# Designing a minibinder for a manganese transport regulator

The target is the manganese transport regulator from Bacillota: MSGLTQSMENYLRCIHELSYANKGVRLTDLAEKMMVKKASANNAVMKLSRLGYCVQVKYGQIFLTDSGIEAVKAATGKHLIILKFLKDVLFVDEMTAEIETAKIEHHLSTSTVYAMHQLHSKLKNKPN

The starting binder is: SERIKEIIAEIKEEYPDYERPYEVAWFYVHNGKYFGFTDEEVAELKAAAAELERLIAEEEAAQ

Computed backbone of the complex, before any changes:
Amino acid sequence: MSGLTQSMENYLRCIHELSYANKGVRLTDLAEKMMVKKASANNAVMKLSRLGYCVQVKYGQIFLTDSGIEAVKAATGKHLIILKFLKDVLFVDEMTAEIETAKIEHHLSTSTVYAMHQLHSKLKNKPN
Amino acid sequence: SERIKEIIAEIKEEYPDYERPYEVAWFYVHNGKYFGFTDEEVAELKAAAAELERLIAEEEAAQ
Repeated sequence: MSGLTQSMENYLRCIHELSYANKGVRLTDLAEKMMVKKASANNAVMKLSRLGYCVQVKYGQIFLTDSGIEAVKAATGKHLIILKFLKDVLFVDEMTAEIETAKIEHHLSTSTVYAMHQLHSKLKNKPN
Repeated sequence: SERIKEIIAEIKEEYPDYERPYEVAWFYVHNGKYFGFTDEEVAELKAAAAELERLIAEEEAAQ
């Protein structure tokens, strides 16, 4: 489907959050932030690297590739689509919508998010 | 392409300021194969997303 599991998306997002101005991310910091063992974080980074989303250089420093950055931005777009659907279509209050979007976004398929976007567009404005 | 122009217009309408419209466009870029977009259409979306990012960054720097 999307090519990435929800777990792999979480790792990419975490790597992006720990990145500052081209500063590499240390494997130990990633493992700590994800609350996993270093071996688990290492396995995730290896998988992401094979997919072309990151590179690991000396002493465990991890950098996102251009594709990795694009994947993180796309995940942010997914978040916004779900949030707007809850608020504008289902009339969920802002605080609840933000919390529930964060909880469910990793479990919704690309096709479901696409359908949410299309329904939101149809109800708010007619296609023209 | 007209298909891409319509998508960008919908994003701008449904997300009426520049705060987040480029991320919704990046969702379409990243998932372009799933939606049946050609490589040219994906490139067009990518350019549009980047331009929206640039415009927002310029506006924020001016404030």

All structures and binding effects described here are computed predictions, not laboratory measurements.

## F27->R

Q: Does the F27->R mutant still hold onto the target as well as before?

A: No, it is predicted to hold on far less well. In binder helix 2, F27 lies against target G77, K78, I81, T110 and V113. With arginine, no reliable binding arrangement emerges, probably because this largely nonpolar patch cannot accommodate a buried charge. The starting design remains the parent sequence.

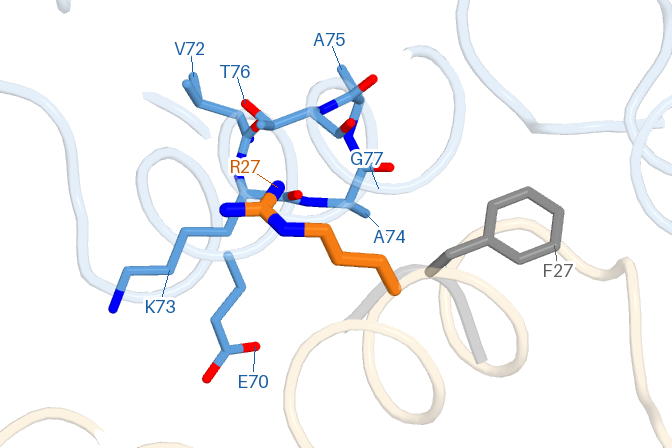
F27->R overlaid on the parent's pose near target K73, A74 and G77, with the old side chain gray, the new one orange and target residues blue. Only one of the repeated predictions is pictured each time, with dashes for its possible hydrogen bonds; the text counts only contacts that most of the models share.

## E13->D, E23->R and Y34->F

Q: Is binding enhanced by E13->D, E23->R and Y34->F?

A: No, predicted binding is greatly diminished, and the binder's placement becomes uncertain. In the parent sequence, which stays, E23 rests on target T76, while E13 and Y34 only graze target N125 and M1. Arginine at 23 might repel nearby target K73, but its effect is not isolated.

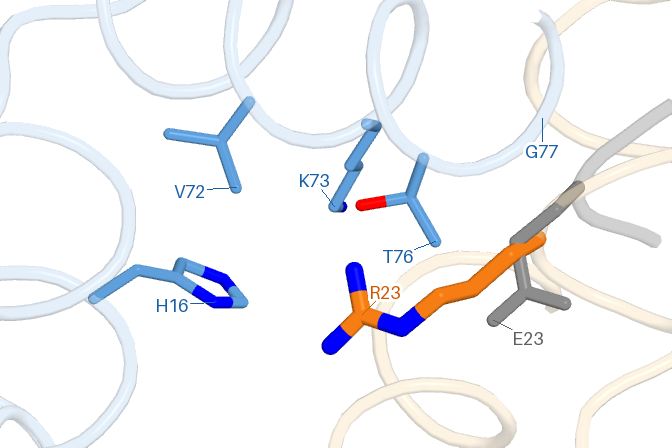
E23->R beside target K73, T76 and G77.

## E13->R, E14->Q and E53->A

Q: Would E13->R, E14->Q and E53->A be a step backward?

A: Yes, modelled binding worsens. Binder R13 gains a hydrogen bond to target N125, and Q14 hydrogen-bonds to target H117, H120 and S121. However, alanine at 53, in helix 3, loses the salt bridge to target K73. That loss may outweigh the new bonds, and the mutant is dropped.

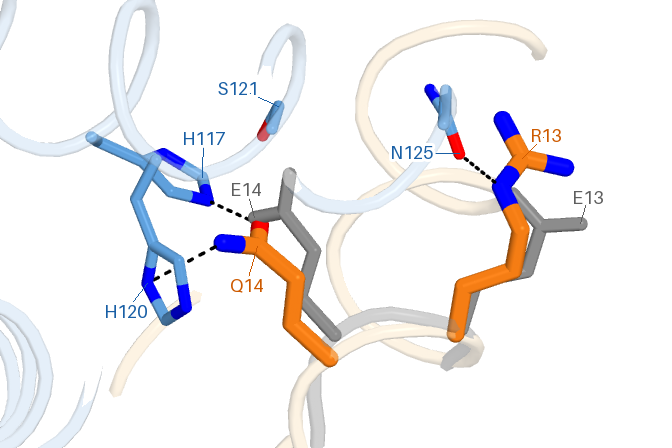
E14->Q and E13->R with target H117, H120, S121 and N125.

## Y34->L and K46->E

Q: Should I expect Y34->L and K46->E to boost binding?

A: No, expect a steep decline, with no dependable complex. Binder Y34 only brushes target M1, whereas K46 forms a salt bridge with target E70. Reversing that charge plausibly turns attraction into repulsion, though the leucine could also contribute. Neither replacement is kept.

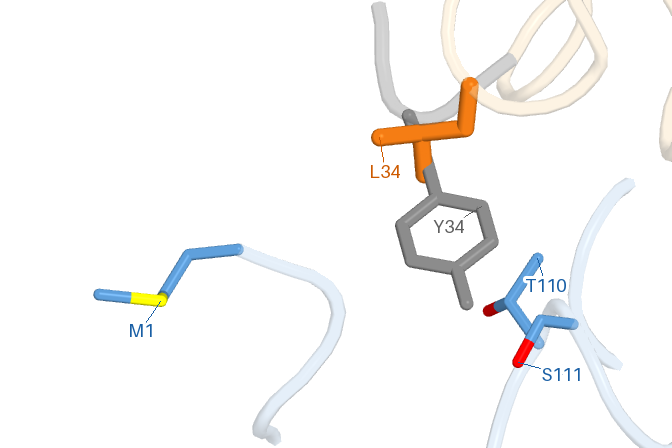
Y34->L near target M1, T110 and S111.

## E23->D, F27->Y and F35->S

Q: With E23->D, F27->Y and F35->S, does the binder hold on as well as before?

A: No, its predicted hold is far weaker, and it finds no convincing position. Aspartate shortens the side chain touching target T76, tyrosine brings a hydroxyl toward the patch around target I81, and serine removes a ring from target T110 and Y114. Any of these could spoil the fit, and all are discarded.

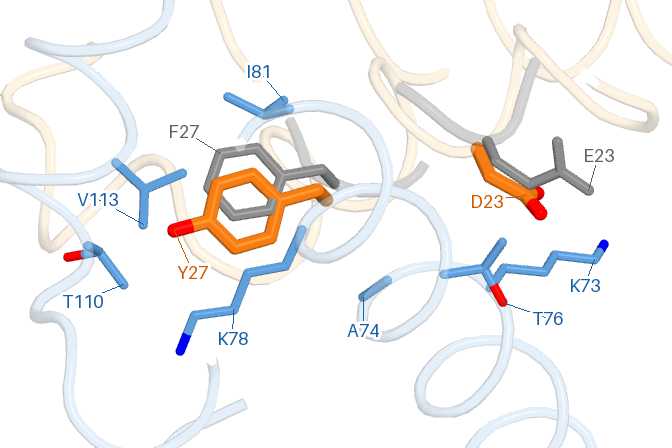
F27->Y and E23->D with target T76, I81, T110 and V113.

## E23->K and E53->D

Q: Is binding enhanced in the E23->K, E53->D mutant?

A: No, computed binding is sharply diminished, leaving no trustworthy placement. Both binder glutamates lie near target K73. Lysine at 23 may repel it, while the shorter aspartate at 53 may fail to reach it for a salt bridge. The parent sequence stands.

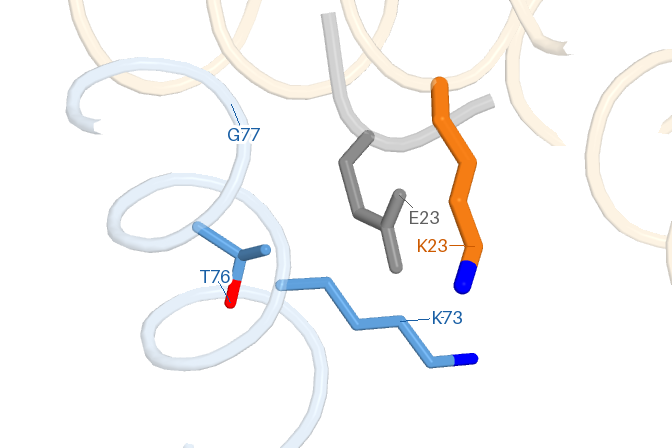
E23->K overlaid on the parent's pose beside target K73, T76 and G77.

## E10->F, Y22->E and H30->F

Q: Would E10->F, Y22->E and H30->F be a step backward?

A: No, they are a predicted step forward. In binder helix 1, E10 hardly reaches target S121, but F10 lies against target H117, H120, S121 and K124. Binder F30 keeps histidine's contacts with target A71 and A74 and adds Y53, while position 22 makes no lasting contact. Extra nonpolar packing may explain the gain, despite the loss of binder K46's salt bridge. All three replacements enter the parent sequence.

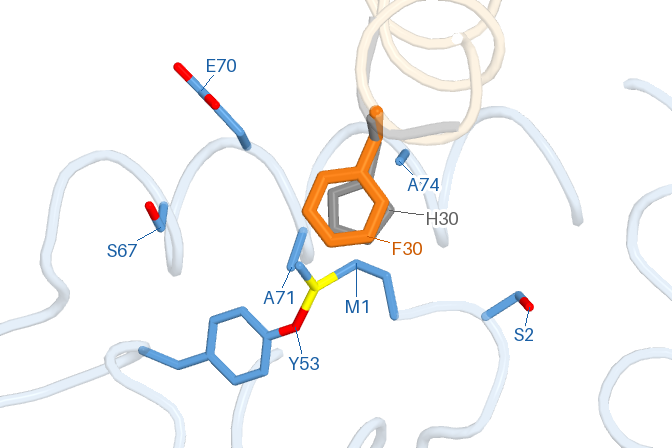
H30->F with target Y53, A71 and A74.

## Y28->F

Q: Should I expect Y28->F to boost binding?

A: Yes, a large boost is predicted. Binder Y28, in helix 2, hydrogen-bonds to target H117 and Q118. Phenylalanine gives up those bonds, stays against target Y114 and H117, and adds I81. Binder F37 also settles onto target Y114. Without its hydroxyl, the ring probably sits better in this hydrophobic site. F28 is carried forward.

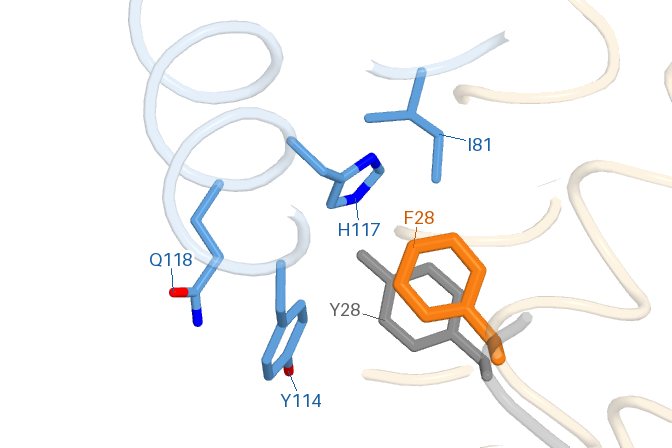
Y28->F among target I81, Y114, H117 and Q118.

## R20->E and R54->A

Q: Does the R20->E, R54->A mutant hold on as well as before?

A: No, it is modelled as holding far less well. Binder position 20 touches target L80 either way, and position 54 has no stable contact, so the contacts do not explain the drop. Removing two positive charges from an already acidic binder may matter. Both arginines stay.

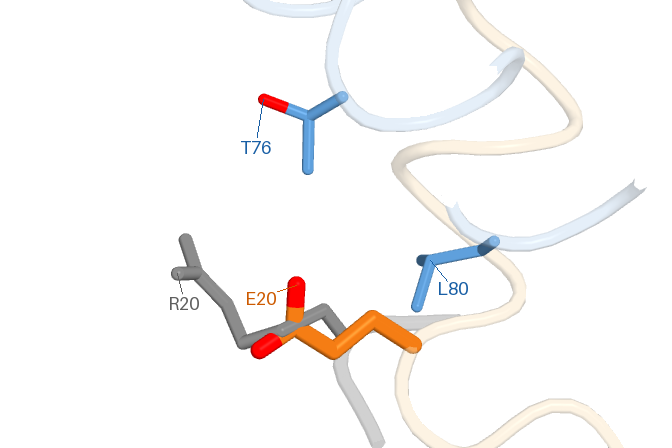
R20->E near target T76 and L80.

## Y34->R

Q: Is binding enhanced by Y34->R?

A: No, predicted binding is essentially unaltered. The binder trades tyrosine's packing against target S2 for arginine's hydrogen bond to target T110, which suggests a tolerant position at the interface rim. The parent sequence keeps Y34.

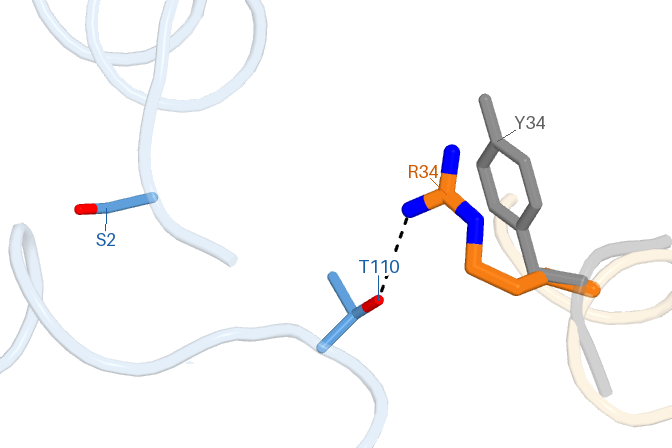
Y34->R with target S2 and T110.

## F37->L

Q: Would F37->L be a step backward for this binder?

A: Yes, computed binding worsens. F37 reaches from a binder loop to target Y114, and leucine loses that contact. Hydrophobicity alone seems insufficient here, perhaps because only the larger, flat ring spans the gap. F37 is retained.

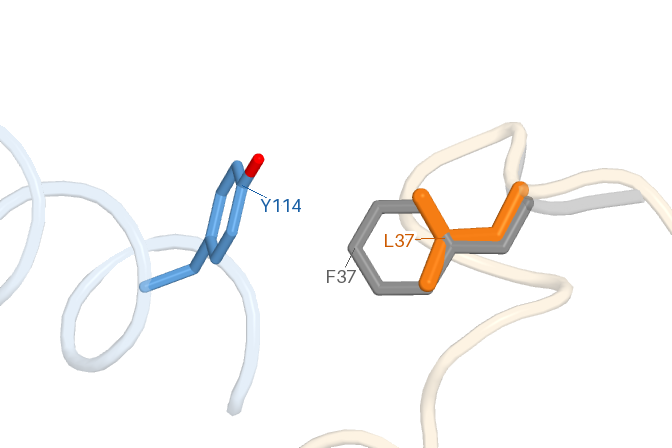
F37->L beside target Y114.

## Y15->R and F30->Y

Q: Should I expect Y15->R and F30->Y to boost binding?

A: No, expect a large decline. Binder loop residue Y15 covers target L80 and K84, whereas arginine engages neither, possibly repelled by the lysine. Binder Y30 retains most of phenylalanine's packing and hydrogen-bonds to target Y53. Losing Y15 is the likelier cause, though it is not tested alone. Neither replacement is adopted.

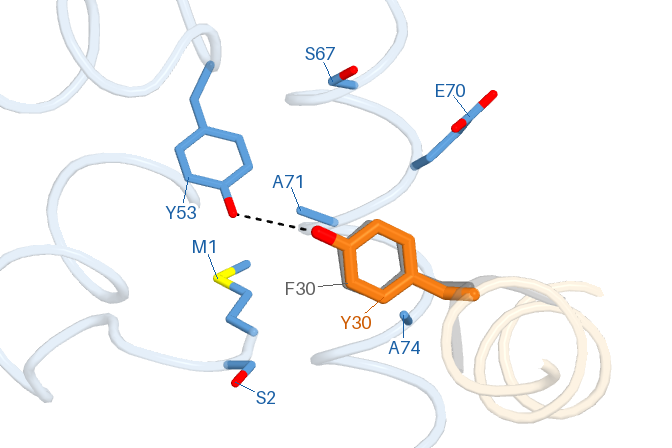
F30->Y with target Y53, E70, A71 and A74.

## E19->S and F27->M

Q: Does the binder hold on as well with E19->S and F27->M?

A: No, its predicted grip is much weaker. Serine removes binder E19's salt bridge to target K84, although binder E14 forms one instead. Methionine occupies much of F27's site, gaining target A74 but losing T110. A flexible chain may fill this space less well than a rigid ring. The parent sequence is unchanged.

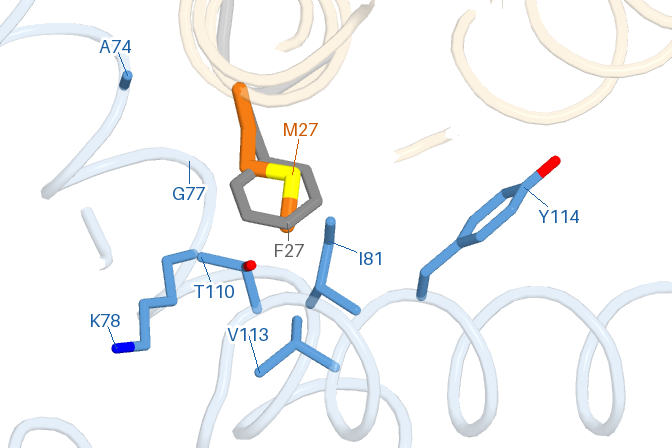
F27->M among target A74, G77, I81, T110 and V113.

## F30->S and Y34->T

Q: Is binding enhanced by F30->S and Y34->T?

A: No, modelled binding is about the same. Binder S30 merely skims target E70 and A74, and T34 skims target T110 and S111. Losing both rings at so little cost suggests that neither is essential, although the contacts alone would not reveal this. The parent sequence stays.

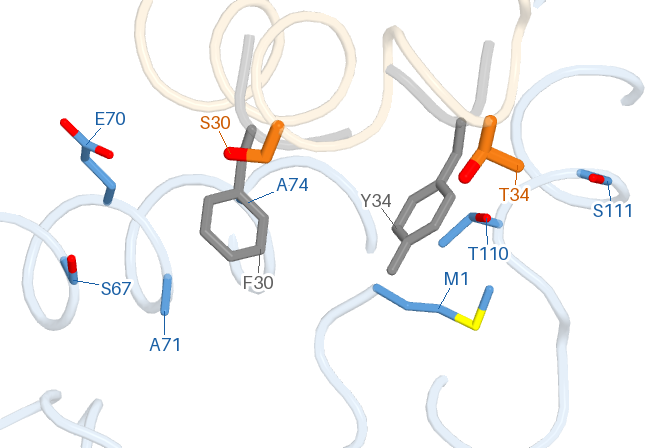
F30->S and Y34->T near target E70, A74, T110 and S111.

## V24->T and E53->L

Q: Would V24->T and E53->L be a step backward?

A: Yes, predicted binding worsens greatly. Binder V24 nestles against target L80 and I81, while the similarly sized but polar threonine keeps only I81. Leucine at 53 cannot form the salt bridge to target K73. Either loss could be responsible, and the mutant is set aside.

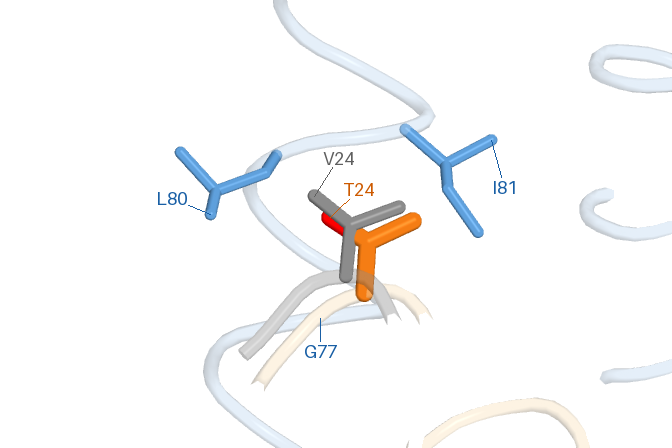
V24->T with target G77, L80 and I81.

## F10->K and F28->Y

Q: Should I expect F10->K and F28->Y to boost binding?

A: No, expect a decline. Lysine abandons binder F10's packing along target H117, H120, S121 and K124. Tyrosine at 28 restores hydrogen bonds to target H117 and Q118 but loses I81, and binder F37 leaves target Y114. This again suggests a preference for nonpolar rings, and both phenylalanines remain.

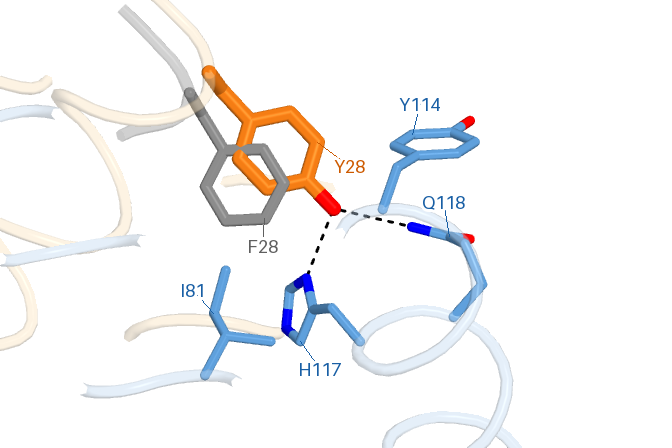
F28->Y among target I81, Y114, H117 and Q118.

## P21->Q and V29->I

Q: Does the P21->Q, V29->I mutant hold on as well as before?

A: Yes, and it is predicted to hold even better. Neither position in binder helix 2 steadily touches the target, before or after, so the effect is probably indirect. Replacing proline may adjust the start of the helix, and isoleucine may improve internal packing. Binder E22 gains a salt bridge to target K73, while binder E19 loses its bridge to target K84. Both replacements are kept.

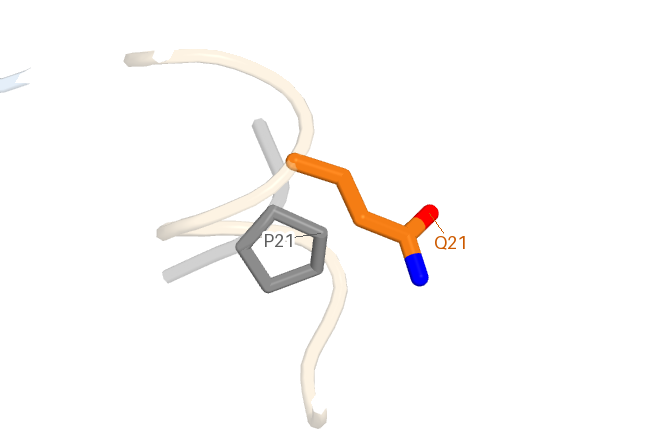
P21->Q, with no target residue close enough to be drawn.

## What this target wants from a binder

The best design combines E10->F, P21->Q, Y22->E, Y28->F, V29->I and H30->F. It has a confidently modelled interface and is predicted to bind far better than the start.

Its sequence is: SERIKEIIAFIKEEYPDYERQEEVAWFFIFNGKYFGFTDEEVAELKAAAAELERLIAEEEAAQ

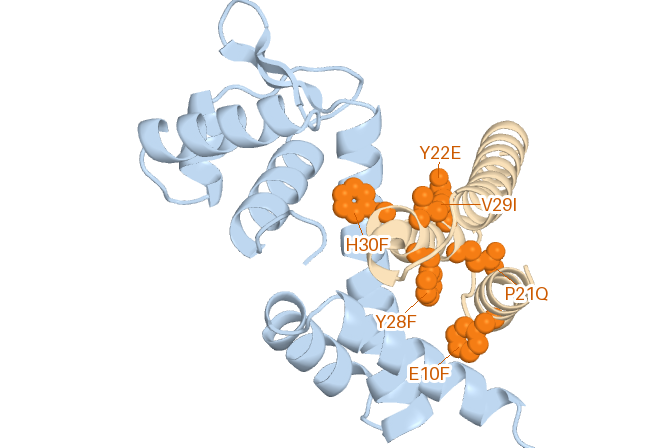
The final complex, with the target pale blue, the binder pale orange and side chains that differ from the start as orange spheres.

The predictions favor a nonpolar core on binder helix 2: V24 against target L80 and I81, F27 against target G77, I81 and V113, and F28 against target I81, Y114 and H117. Binder F37 adds a ring against target Y114. Single replacements support phenylalanine at 27, 28 and 37, while the evidence for binder F10, Y15, V24 and F35 comes from combined changes.

Around this core, they favor glutamates at binder positions 22, 23 and 53, near target K73. Binder positions 30 and 34 appear tolerant, and positions away from the target, such as 21 and 29, can still matter.

They argue against a charge at binder position 27, a hydroxyl on the ring at 28 and leucine at 37. Less directly, they disfavor positive charge at 15 or 23, charge reversal at 20 or 46, and a polar residue at 24. Here, extra hydrogen bonds are not predicted to make up for lost nonpolar packing in the core.